Student: The target is a CsbD family protein from Sphingobacterium: MESQDFNFKGKWDVVKERIREEFPDIPEEDFNYQEGKEEDVYGRFQQRFGKSRQEIQDWFNRLDKR

The starting antibody Fv, numbered sequentially along each chain, is: VH: QVQLVQSGAEVKKPGSSVKVSCKASGGTSRSPNVSWVRQAPGQGLEWMGWILSIFDETNYAQKFQGRVIITADESSNTAYMELNSLKSEDTAVYYCAKFRLTVLPDPTFHPLPSFAIWGQGTMVTVSS VL: DIVLTQTPLSLPVSLGDQASISCRSSQSLVASDGNNYLHWYLQKPGQSPKLLIYKASNRASGVPDRFSGSGSGTDFTLKISRVEAEDLGVYFCSQTLNINTRTFGAGTKLELK

Tutor: Every structure and outcome here is a computed prediction, not a measurement.

Student: Heavy-chain Leu101, in CDR-H3, touches target Phe23 and shares a backbone hydrogen bond with target Glu22. What does L101G do?

Tutor: Predicted binding is about the same, so the start remains our reference, the best design so far. Glycine loses the bond and only grazes the target, suggesting those contacts are dispensable here.

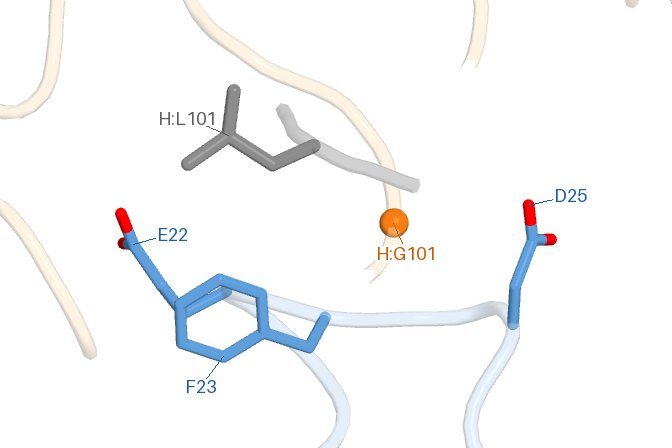
Heavy-chain L101G, old side chain gray and new residue orange, with target Glu22, Phe23 and Asp25 in blue. Dashes in these pictures mark polar contacts in a single prediction; the text follows the consensus of the predictions, so the two can differ.

Student: And heavy-chain R30N, in CDR-H1, where arginine rests against target Arg66?

Tutor: The prediction hardly moves. A backbone hydrogen bond to Arg66 replaces the packing, perhaps offsetting contacts lost in CDR-H3.

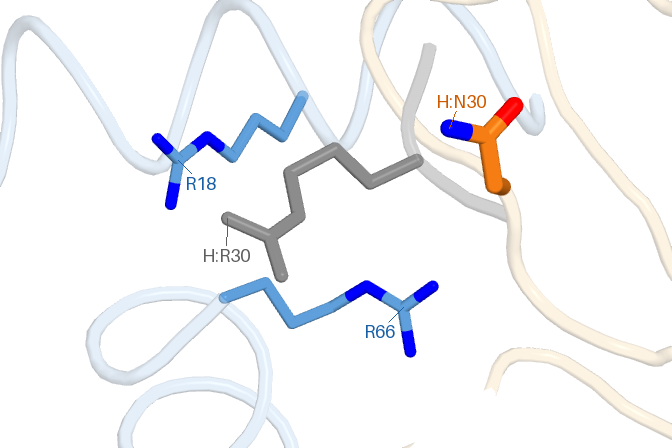
Heavy-chain R30N with target Arg18 and Arg66.

Student: Heavy-chain Ser53, in CDR-H2, has no steady contact. What about S53Y?

Tutor: It is predicted to bind about as tightly. The ring only brushes target Arg62, apparently adding little.

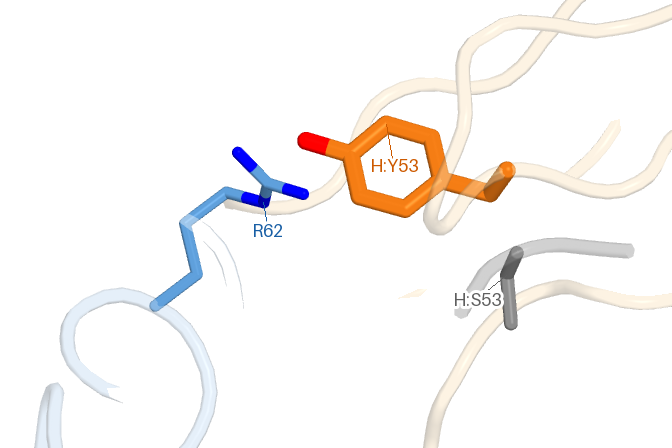
Heavy-chain S53Y with target Arg62.

Student: Take heavy-chain S53E, K98H and V103D together. In CDR-H3, Lys98 pairs with target Glu22, while Val103 touches target Phe23, Arg48 and Phe49.

Tutor: That variant is predicted to bind more weakly, with no reliable placement. A carboxylate beside two aromatic rings could be costly, but no edit is isolated.

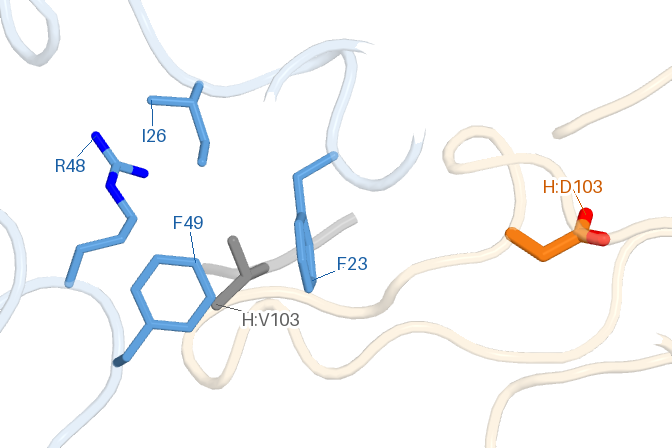
Heavy-chain V103D, overlaid on the reference pose, with target Phe23, Ile26, Arg48 and Phe49.

Student: What about heavy-chain R30Q, I54K and D56W? Arg30 meets target Arg66; in CDR-H2, Ile54 meets target Phe23 and Trp59, and Asp56 has no steady partner.

Tutor: Weaker binding is predicted, and the pose is uncertain. Lysine may be ill suited to that hydrophobic patch, though the other edits could contribute.

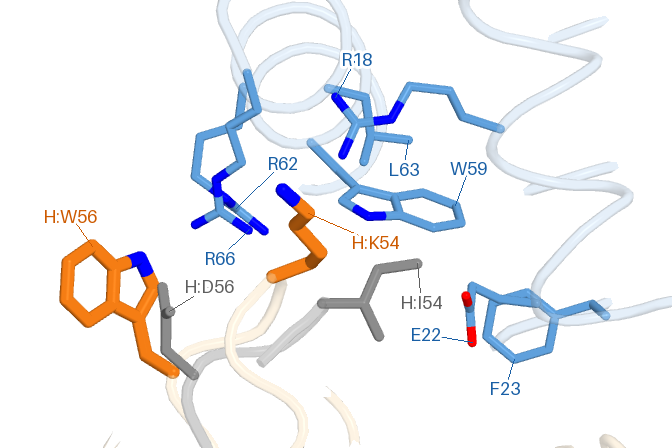
Heavy-chain I54K and D56W, overlaid on the reference pose, with target residues including Phe23, Trp59 and Arg62.

Student: Heavy-chain Thr102 touches and hydrogen-bonds to target Asp25. How does T102N fare?

Tutor: Expected binding stays level. Asparagine keeps the contact without the bond, so that bond seems inessential.

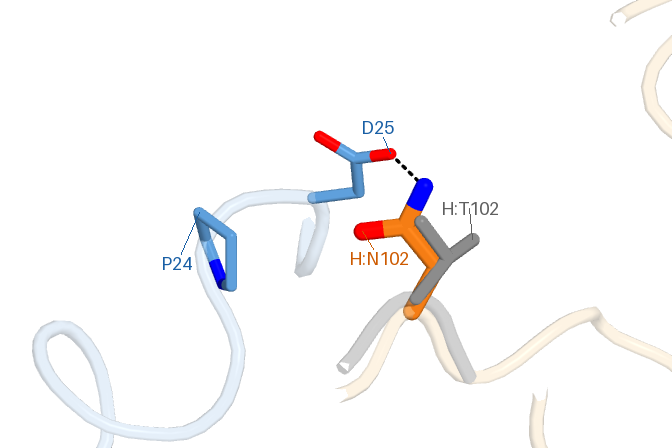
Heavy-chain T102N with target Pro24 and Asp25.

Student: And heavy-chain L101H, replacing the leucine at target Glu22 and Phe23?

Tutor: No real change is predicted. The pose shifts and histidine merely skims target Asp25. A new salt bridge from heavy-chain framework Glu74 to target Arg62 may compensate.

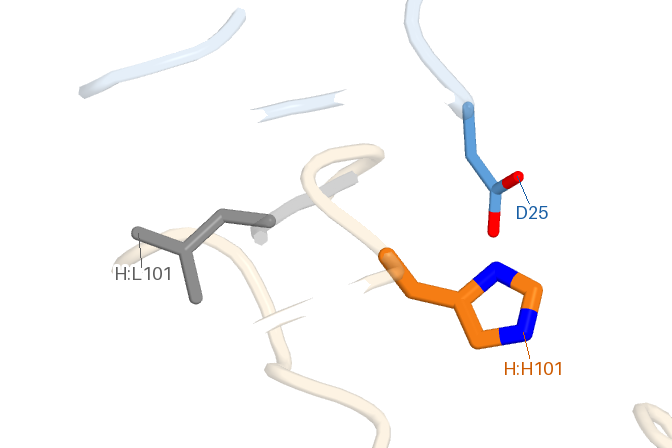
Heavy-chain L101H with target Asp25, the old binder overlaid on the new pose.

Student: Suppose heavy-chain D56E, R100K and L101Q come together. Besides Leu101's contacts, that involves Arg100, which lies against target Glu21, Glu22 and Pro24.

Tutor: The variant is predicted to bind more weakly. Although every charge is preserved, there is no dependable pose, so contacts cannot explain why.

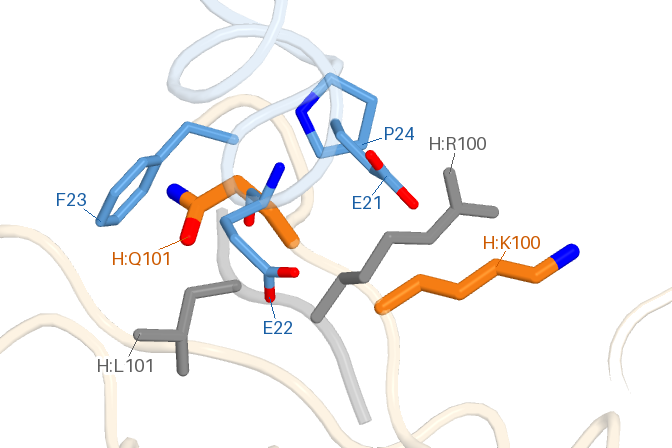
Heavy-chain L101Q and R100K, overlaid on the reference pose, with target Glu21, Glu22, Phe23 and Pro24.

Student: Heavy-chain Pro107, in CDR-H3, sits against target Gly50. What does P107S do?

Tutor: It is predicted to bind far more tightly and becomes the reference. Serine hydrogen-bonds to the backbone of target Gln47, Arg48 and Gly50. Its hydroxyl probably satisfies groups exposed where the helix ends, which proline cannot do.

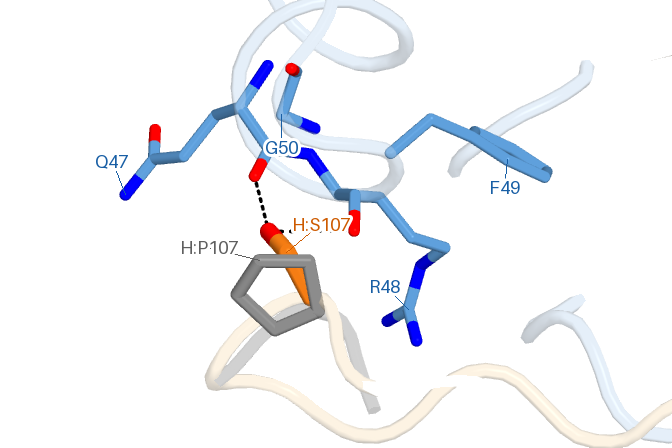
Heavy-chain P107S with target Gln47, Arg48, Phe49 and Gly50.

Student: How about heavy-chain D56H with L112F? Asp56 now touches target Arg62, and CDR-H3 Leu112 touches target Pro24.

Tutor: Predicted binding weakens. Phenylalanine still meets Pro24, but histidine scarcely reaches Arg62. Removing a negative charge beside that arginine may hurt, as might the bulkier ring.

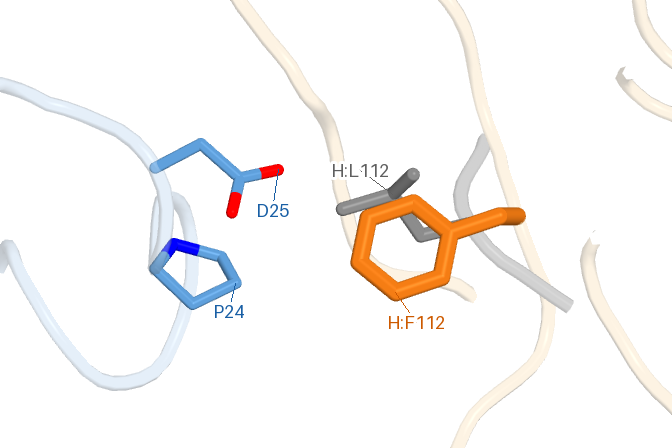
Heavy-chain L112F with target Pro24 and Asp25.

Student: And heavy-chain F109L with P113E, both in CDR-H3? Phe109 contacts target Phe23 and Phe49; Pro113 has no steady partner.

Tutor: This pair is predicted to bind more tightly, and both edits carry forward. Leucine keeps both aromatic partners, while Glu113 finds no lasting contact. Leucine may fit better, or losing proline may relax the loop.

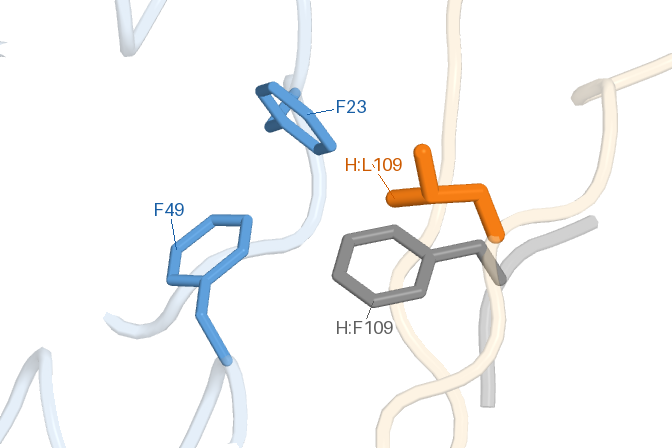
Heavy-chain F109L with target Phe23 and Phe49.

Student: Consider heavy-chain F55L, S107G and L112N. CDR-H2 Phe55 touches target Phe23 and Trp59, Ser107 bonds to the target backbone, and Leu112 meets target Pro24.

Tutor: Binding is predicted to be weaker. Leu55 retains both partners, but Gly107 loses the hydrogen bonds and Asn112 hardly reaches Pro24. Either loss could matter.

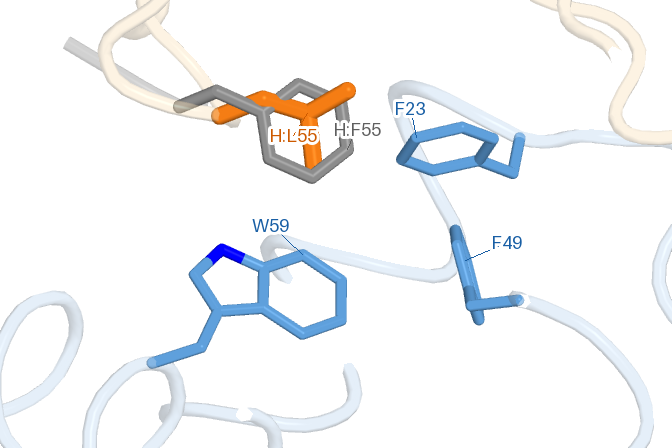
Heavy-chain F55L with target Phe23, Phe49 and Trp59.

Student: What of heavy-chain R30Q, S31Y and T102Y? Arg30 now lies near target Arg18, Ser31 grazes target Glu22, and Thr102 bonds to target Asp25.

Tutor: That variant is predicted to bind far more weakly. Gln30 meets target Arg66, Tyr31 meets target Glu22, Leu63 and Arg66, and Tyr102 touches Asp25 without bonding. Heavy-chain Leu101 and Ser107 each lose a hydrogen bond too, so the large rings may disturb how CDR-H3 sits.

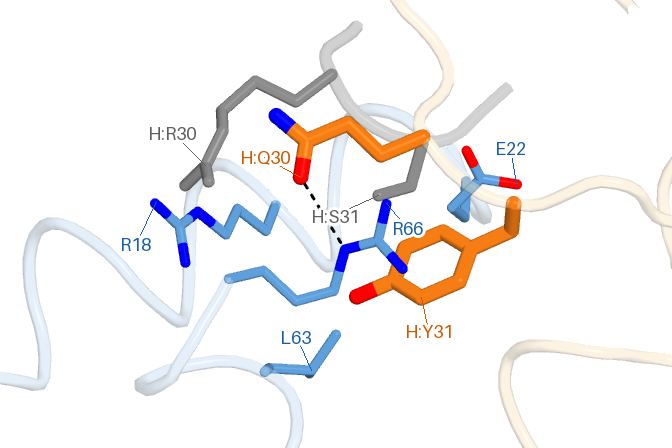
Heavy-chain R30Q and S31Y with target Arg18, Glu22, Leu63 and Arg66.

Student: Heavy-chain Arg100 now rests on target Pro24. What about R100N alone?

Tutor: Much weaker binding is predicted. Asparagine loses Pro24 and only brushes target Glu22. Arginine's reach, and perhaps its charge, likely suit this acidic stretch.

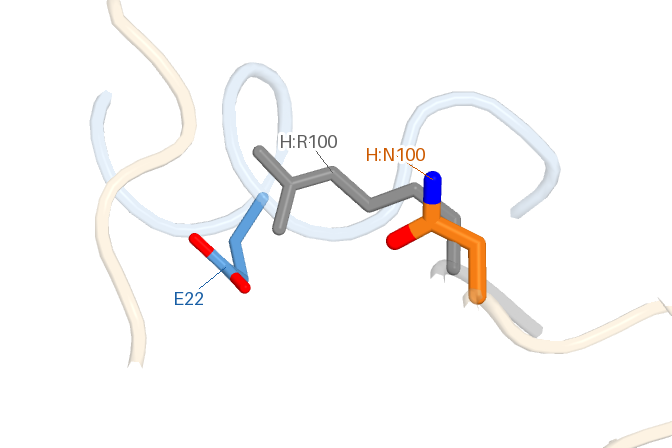
Heavy-chain R100N with target Glu22, the old binder overlaid on the new pose.

Student: And heavy-chain T28R, F55L and F99D? CDR-H1 Thr28 bonds to target Glu21, Phe55 touches target Phe23 and Trp59, and CDR-H3 Phe99 skims target Glu22.

Tutor: It is predicted to bind more weakly, despite a salt bridge from Arg28 to target Glu17. Leu55 keeps its partners. Asp99 may be repelled by Glu22, although its effect isn't isolated.

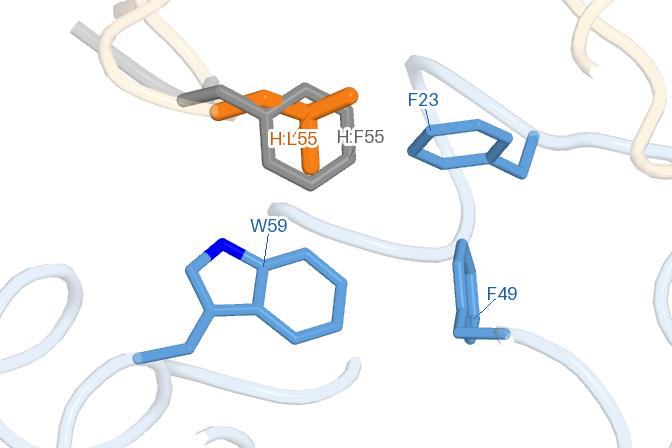
Heavy-chain F55L with target Phe23, Phe49 and Trp59.

Student: Take heavy-chain F99Y, E113P and F115S, all in CDR-H3. Phe99 skims target Glu22, Glu113 lacks a partner, and Phe115 touches target Pro24.

Tutor: Predicted binding is essentially unchanged, and the reference stays. Tyr99 still skims Glu22, while Pro113 and Ser115 make no steady contact. That proline can return hints that F109L mattered more earlier, though the accompanying edits cloud this.

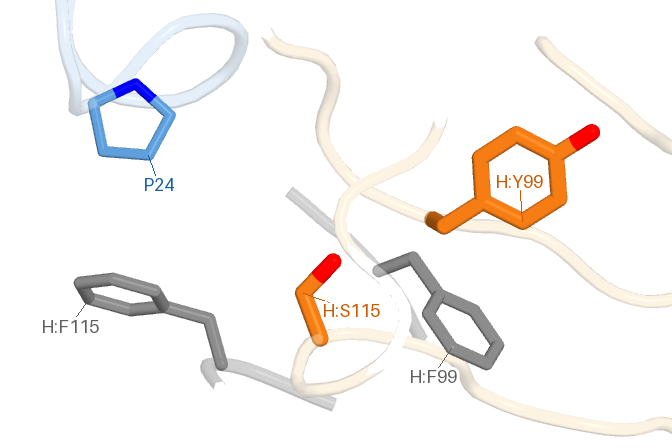
Heavy-chain F99Y and F115S with target Pro24.

Student: Heavy-chain Leu101 still bonds to target Glu22 and touches target Phe23. What does L101I do?

Tutor: It is predicted to bind far more weakly. Isoleucine keeps Phe23 but loses the backbone bond. Glycine and histidine lost that bond harmlessly in the starting design, so it isn't a sufficient explanation. Perhaps branching close to the backbone strains the loop.

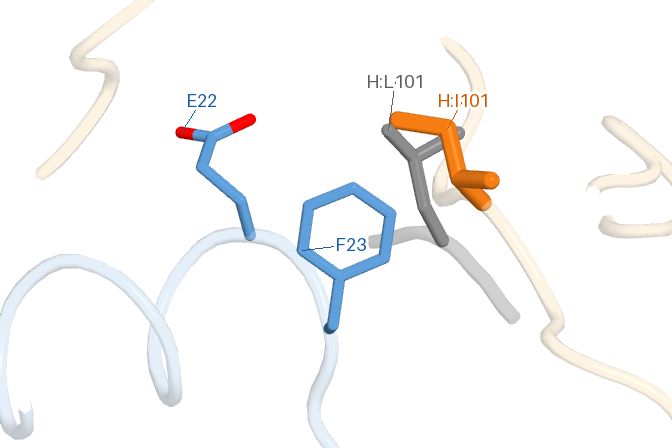
Heavy-chain L101I with target Glu22 and Phe23.

Student: How about heavy-chain S31T, F55V and K98Y? Ser31 grazes target Glu22, Phe55 touches target Phe23 and Trp59, and Lys98 now has no steady contact.

Tutor: Tighter binding is predicted, making this the reference. Thr31 hydrogen-bonds to target Arg18, Val55 keeps both aromatic partners, and Tyr98 brushes Glu22. The new bond, a more compact fit or the removal of an idle charge could each help.

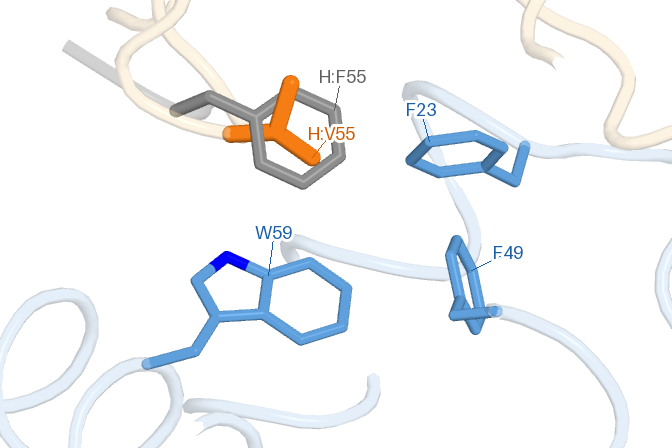
Heavy-chain F55V with target Phe23, Phe49 and Trp59.

Student: Which design is best overall?

Tutor: That one, with heavy-chain S31T, F55V, K98Y, P107S, F109L and P113E. It is predicted to bind far more tightly than the start, with a confidently modelled interface: VH: QVQLVQSGAEVKKPGSSVKVSCKASGGTSRTPNVSWVRQAPGQGLEWMGWILSIVDETNYAQKFQGRVIITADESSNTAYMELNSLKSEDTAVYYCAYFRLTVLPDSTLHPLESFAIWGQGTMVTVSS VL: DIVLTQTPLSLPVSLGDQASISCRSSQSLVASDGNNYLHWYLQKPGQSPKLLIYKASNRASGVPDRFSGSGSGTDFTLKISRVEAEDLGVYFCSQTLNINTRTFGAGTKLELK

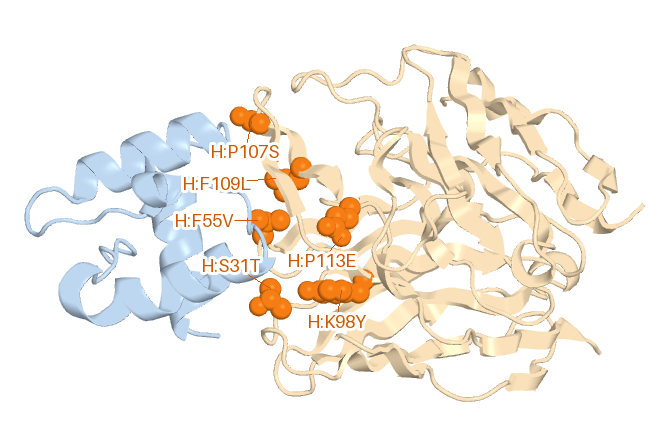
The final complex, target pale blue and binder pale orange, with side chains changed from the start as orange spheres.

Student: So what does this target want from a binder?

Tutor: The predictions favor aliphatic side chains at heavy-chain 54, 55, 103 and 109, covering target Phe23, Phe49 and Trp59. The clearest single-edit evidence supports heavy-chain Ser107, whose hydroxyl bonds to the backbone of target Arg48 and Gly50, and the long heavy-chain Arg100 against target Pro24. At the edge, the model pairs heavy-chain Thr31 with target Arg18, and heavy-chain Asp56 with target Arg62 and Arg66.

The predictions argue against isoleucine at heavy-chain 101 and asparagine at 100. More tentatively, since those edits came in groups, they disfavor charges at heavy-chain 54 and 103, and bulky rings at 31 and 102.